# Substitutions in a nanobody against a MerR-type domain

The surface this nanobody covers is built mainly from helices and an adjoining loop, with hydrophobic patches among charged side chains. It belongs to a bacterial HTH MerR-type domain-containing protein.

Target sequence: MAHPASNRGSSHGPQPSFGDLDKPLYTISVAAEILETHPRTLMLYEDAGLIEPFRTSTNRRRYSQRDISKVQVIQHLTREKGVTLAGVRHILSLFETMKRHRVEPPADLREVFDRYSQII

Starting nanobody: QVQLQESGGGLVQAGGSLRLSCAASGSTSSIKAMGWYRQAPGKEREFVATILNTGSIDYADSVKGRFTISRDNAKNTVYLQMNSLKPEDTAVYYCAVLRPQPGPVKLLQKYWGQGTQVTVSS

Residues are numbered sequentially along each chain, not by an antibody scheme. All structures and binding outcomes here are computed, with no experiment behind them. Every substitution is in the nanobody, and each variant is compared with the working design, the best so far, which begins as the starting sequence.

## L98F

In CDR3, L98 rests against target I34. Is L98F predicted to enhance affinity, reduce it or be neutral?

Result: Neutral, so it is not kept. The pose shifts and F98 meets target Y26 instead. New framework contacts may offset the polar links lost with target E33 and E36.

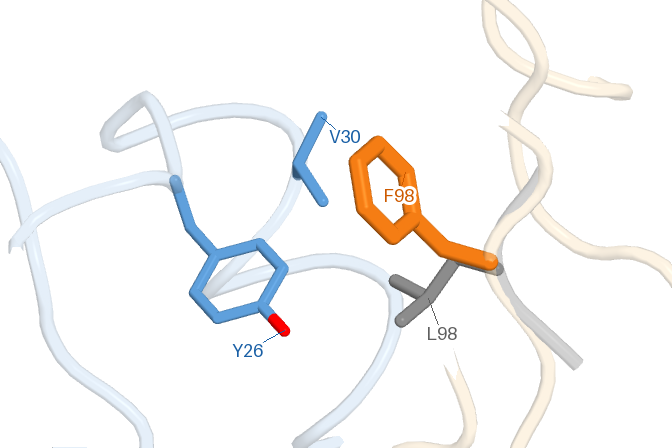
L98F near target Y26 and V30, with the old side chain gray, the new one orange and target residues blue. These views use one predicted model apiece and draw its polar contacts as dashes; the text follows the consensus of the predictions, so the two can differ.

## Q101Y

Q101 of CDR3 lies along target R115 and hydrogen-bonds to it. Should Q101Y be considered a gain-of-binding variant?

Result: No, it is predicted to lose binding. Tyrosine still touches R115, but the pose moves and the hydrogen bonds from binder positions 101 and 105 disappear. Packing alone seems a poor replacement.

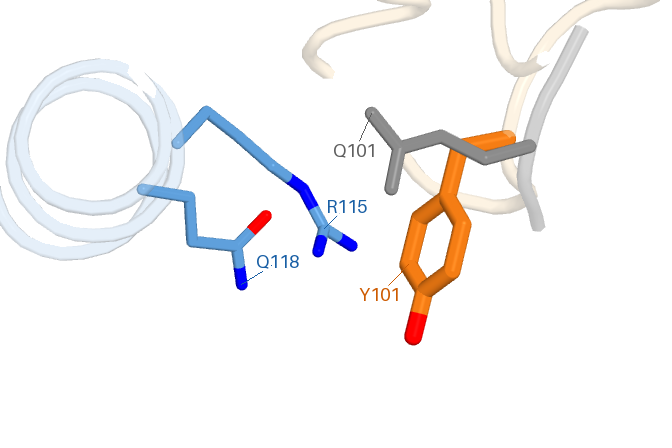
Q101Y with target R115 and Q118.

## L52Y

CDR2's L52 sits against target E33 and I34. If the working design acquires L52Y, which way would binding move?

Result: Sharply downward, most likely. No reliable pose emerges; the large ring may not fit against this helix.

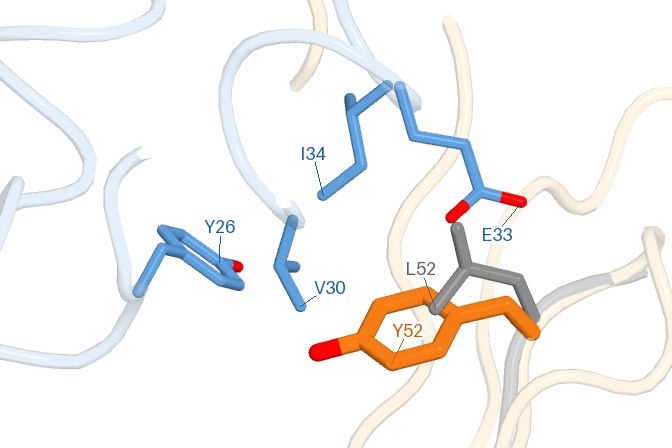
L52Y with target Y26, V30, E33 and I34.

## L107I

L107 in CDR3 nestles among target Q72, V73 and R115. In which direction, if any, does L107I change binding?

Result: Downward: predicted binding deteriorates. Isoleucine keeps those partners, but the pose shifts, and binder L108 and K110 lose packing on target I68 and Y26. Branching nearer the backbone may displace the loop.

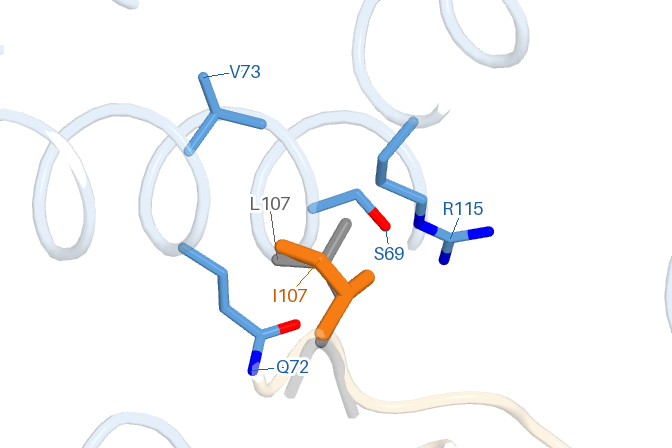
L107I with target S69, Q72, V73 and R115.

## P100L/P104V/K110R

Within CDR3, P100 has no lasting contact, P104 touches target E111, and K110 leans on target L25 and Y26, hydrogen-bonding to the latter. Is P100L/P104V/K110R affinity-enhancing, affinity-reducing or neutral?

Result: Affinity-reducing in the prediction, with no dependable pose. Removing both prolines could loosen the loop, but no substitution can be singled out.

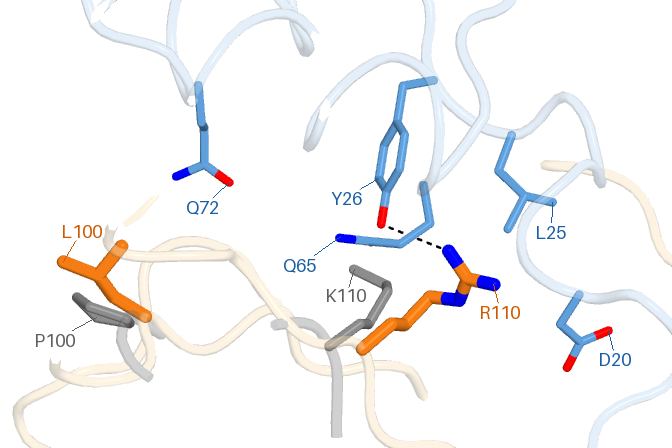
K110R and P100L with target D20, L25, Y26, Q65 and Q72.

## L107V

Binder L107 contacts target Q72, V73 and R115. Does L107V count as a gain of binding?

Result: No, a large loss is predicted, and the placement is uncertain. Valine branches early like isoleucine and is shorter, suggesting that leucine's shape and reach both matter.

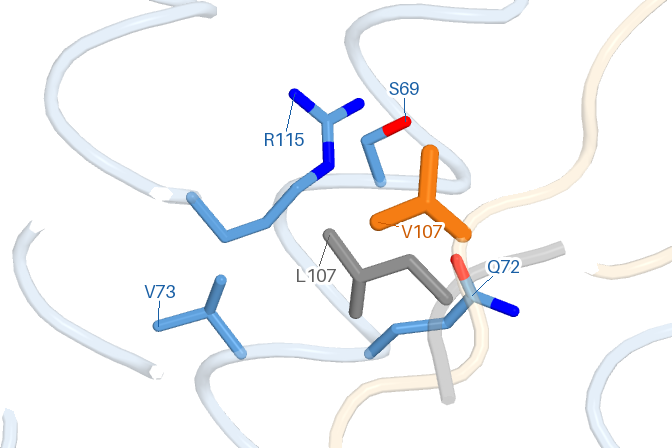
L107V with target S69, Q72, V73 and R115.

## L98V

Binder L98 lies against target I34. Where would binding go with L98V?

Result: Steeply downward, most likely, with no trustworthy pose. Valine may be too short to reach either I34 or phenylalanine's alternative partner, target Y26.

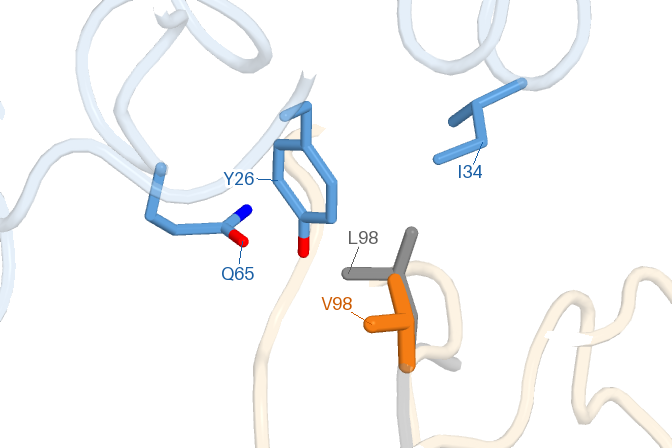
L98V laid onto the working design's pose, with target Y26, I34 and Q65.

## L52F

Binder L52 covers target E33 and I34. What direction does binding take with L52F?

Result: Downward: predicted binding deteriorates greatly, and the pose is unresolved. Phenylalanine lacks tyrosine's hydroxyl, so the ring itself is the probable obstacle.

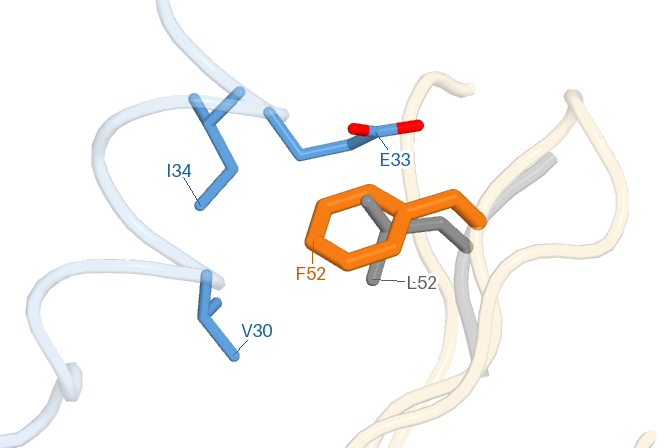
L52F with target V30, E33 and I34.

## L52K/S56Y/G103W

In CDR2, L52 touches target E33 and I34, while S56 hydrogen-bonds to E33; CDR3's G103 grazes target R115. How should L52K/S56Y/G103W be classified?

Result: Strongly affinity-reducing, by prediction, with no convincing pose. Added charge at a packing position or bulk at two small ones could be responsible.

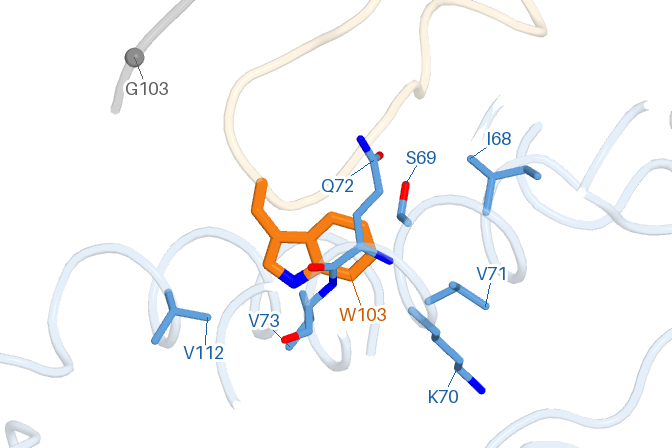
G103W laid onto the working design's pose, with target I68, S69, Q72, V73 and V112.

## S56T

The hydroxyl of binder S56 hydrogen-bonds to target E33. Is S56T a gain-of-binding variant?

Result: Yes, it gains predicted binding and becomes the working design. Threonine keeps the bond and also packs against E33, plausibly through its extra methyl. The pose shifts too, trading contacts elsewhere, so the benefit may not be purely local.

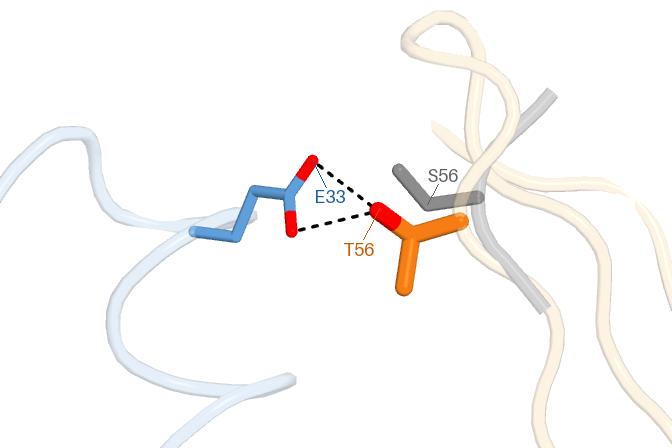
S56T with target E33.

## L98W

The starting contact of binder L98 is target I34. If the working design takes on L98W, which way would binding move?

Result: Downward, most likely. Tryptophan packs against and hydrogen-bonds to target Y26, but in the altered pose binder L52 leaves I34 and T54 loses its bond to target E33. This larger ring seems to cost more than it gains.

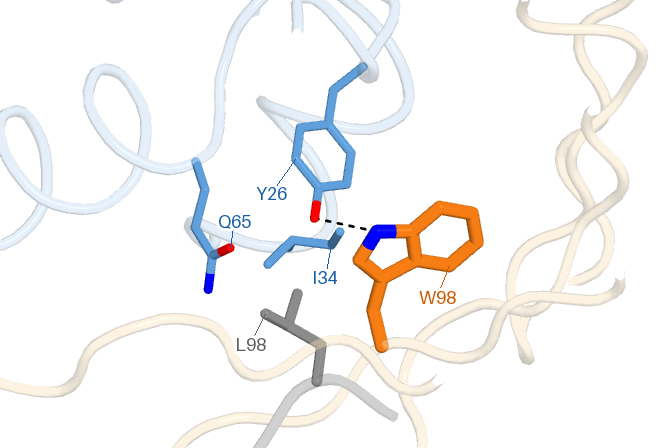
L98W with target Y26, I34 and Q65.

## K110H

Binder K110 now only brushes target L25, Y26 and Q65. In which direction, if any, does K110H change binding?

Result: Upward: predicted binding improves, and K110H is carried forward. Histidine packs against L25 and Y26 and hydrogen-bonds to Y26 and Q65, while binder L108 regains target I68. A compact ring probably settles here better than flexible lysine, despite lost framework links to target K23.

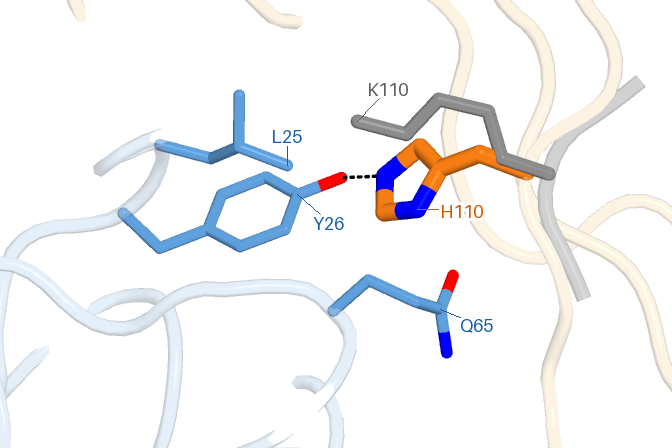
K110H with target L25, Y26 and Q65.

## K32I

K32 in CDR1 forms a salt bridge with target E36. Is K32I affinity-enhancing, affinity-reducing or neutral?

Result: Neutral in the prediction, and not adopted. Isoleucine gives up the bridge and only skims target I34, so the charge pair appears dispensable.

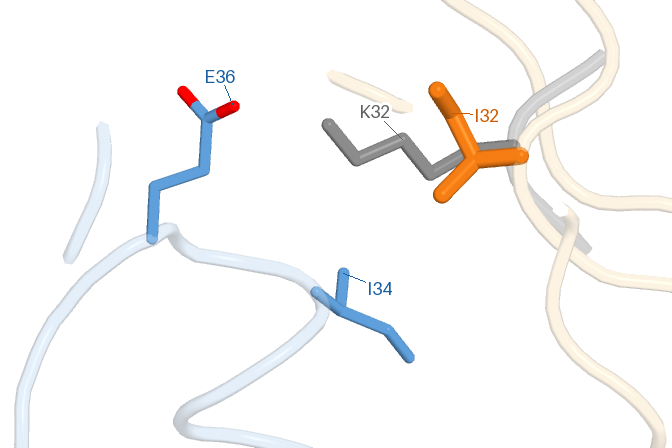
K32I with target I34 and E36.

## D58G

CDR2's D58 rests on target V30. Should D58G be considered a gain of binding?

Result: No, it loses predicted binding. Glycine makes no lasting contact, although binder Y37 gains a hydrogen bond to target Y26. Uncovering V30 or making the backbone more flexible could explain the decline.

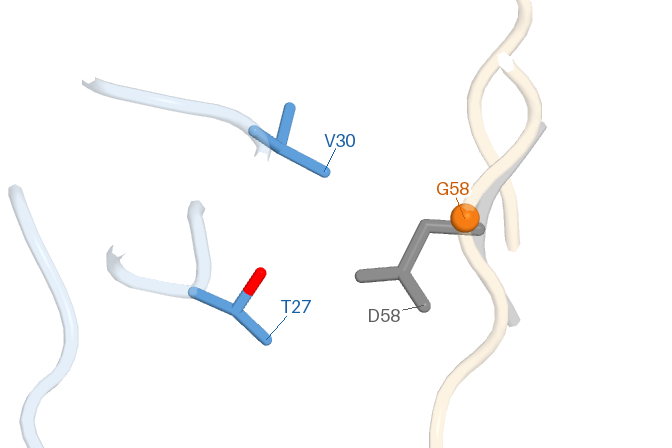
D58G with target T27 and V30.

## Q109M

Q109 in CDR3 scarcely reaches target Q65. Where would binding go with Q109M?

Result: Probably nowhere; it stays about flat, and the working design stands. Methionine packs against Q65 and polar links appear elsewhere, while binder T56 loses its packing on target E33. The added contacts bring no clear benefit.

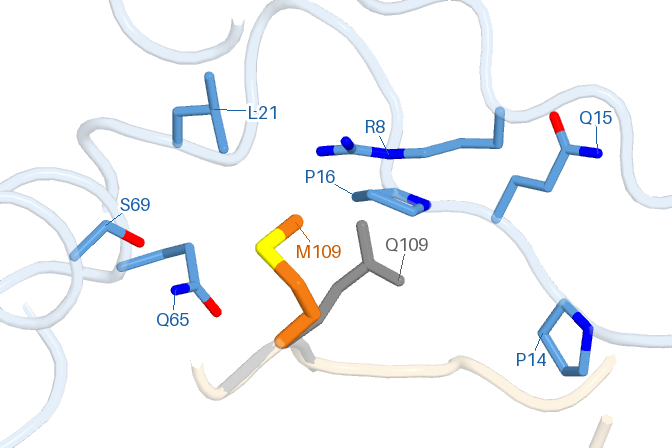
Q109M with target Q15, P16, L21, Q65 and S69.

## L108F/Q109K/H110V

Binder L108 touches target I68 and Q72, with backbone hydrogen bonds to Q65 and Q72. Its neighbor Q109 grazes Q65, and H110 engages target L25, Y26 and Q65. What direction does binding take with L108F/Q109K/H110V?

Result: Upward: predicted binding improves, and all three enter the working design. F108 extends its packing to target I34, K109 remains marginal, and V110 sits against L25 and Q65, keeping a backbone bond to Q65. Fuller hydrophobic coverage may explain the gain, but the credit cannot be divided.

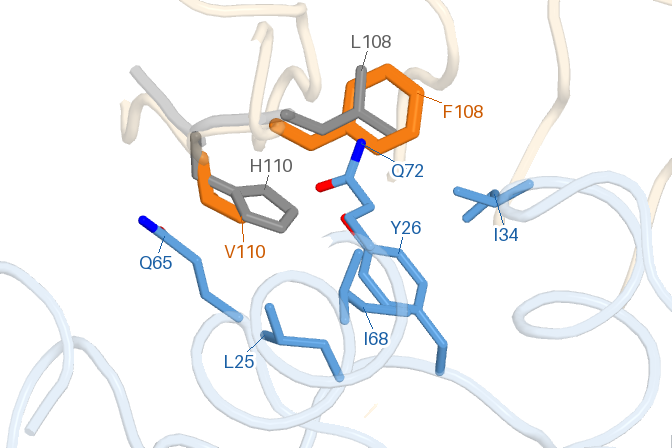
L108F and H110V with target L25, Y26, I34, Q65, I68 and Q72.

## L52F/Q101M/G103H

Binder L52 contacts target E33 and I34, Q101 hydrogen-bonds to target R115, and G103 just brushes R115. How should L52F/Q101M/G103H be classified?

Result: Strongly affinity-reducing, as modelled. The pose shifts, F52 lies on target V30 and E33 rather than I34, and neither M101 nor H103 holds a contact. L52F fared badly alone, making it a suspect, though the others may contribute.

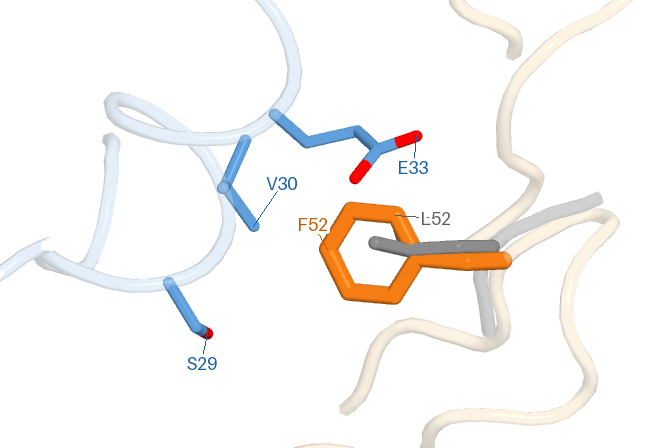
L52F with target S29, V30 and E33.

## I57T

I57 in CDR2 has no regular partner on the target. Is I57T a gain-of-binding variant?

Result: No, predicted binding is neutral, and it is not kept. Threonine also makes no lasting contact, which probably explains the indifference.

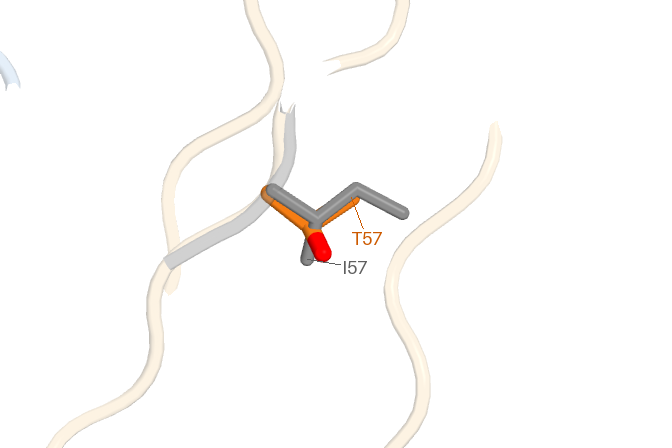
I57T, with no target residue near enough to draw.

## What this target wants from a binder

The best design carries S56T/L108F/Q109K/K110V relative to the start. Its predicted binding is far better, and its interface is modelled with confidence.

Final nanobody: QVQLQESGGGLVQAGGSLRLSCAASGSTSSIKAMGWYRQAPGKEREFVATILNTGTIDYADSVKGRFTISRDNAKNTVYLQMNSLKPEDTAVYYCAVLRPQPGPVKLFKVYWGQGTQVTVSS

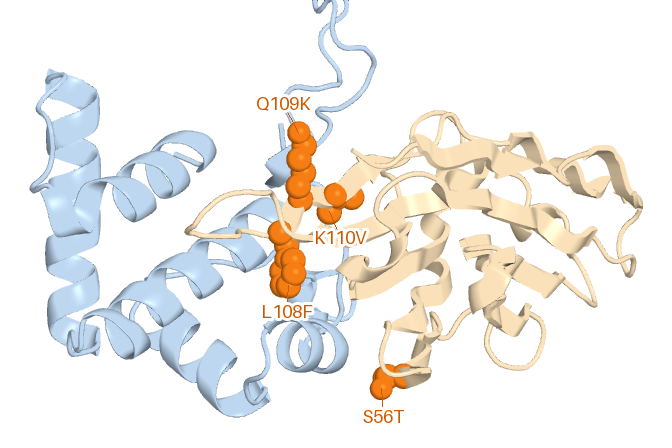
The final complex, with the target pale blue, the binder pale orange and side chains differing from the start as orange spheres.

The predictions favor closely fitted hydrophobic side chains at the center. Leucine suits binder positions 52 and 98, against target I34, and 107, against target Q72, V73 and R115. Phenylalanine is tolerated at 98 and, as part of a combined change, links target I34, I68 and Q72 from position 108. A compact residue at binder 110, histidine or valine in that same combination, covers target L25 and Q65.

Around this center, they favor small hydroxyl side chains facing target E33, especially threonine at binder 56, a side chain at 58 to cover target V30, and glutamine at 101 to hydrogen-bond with target R115. Binder positions 32, 57 and 109 appear more forgiving.

They disfavor aromatic rings at binder 52, isoleucine or valine at 107, valine or tryptophan at 98, tyrosine at 101 and glycine at 58.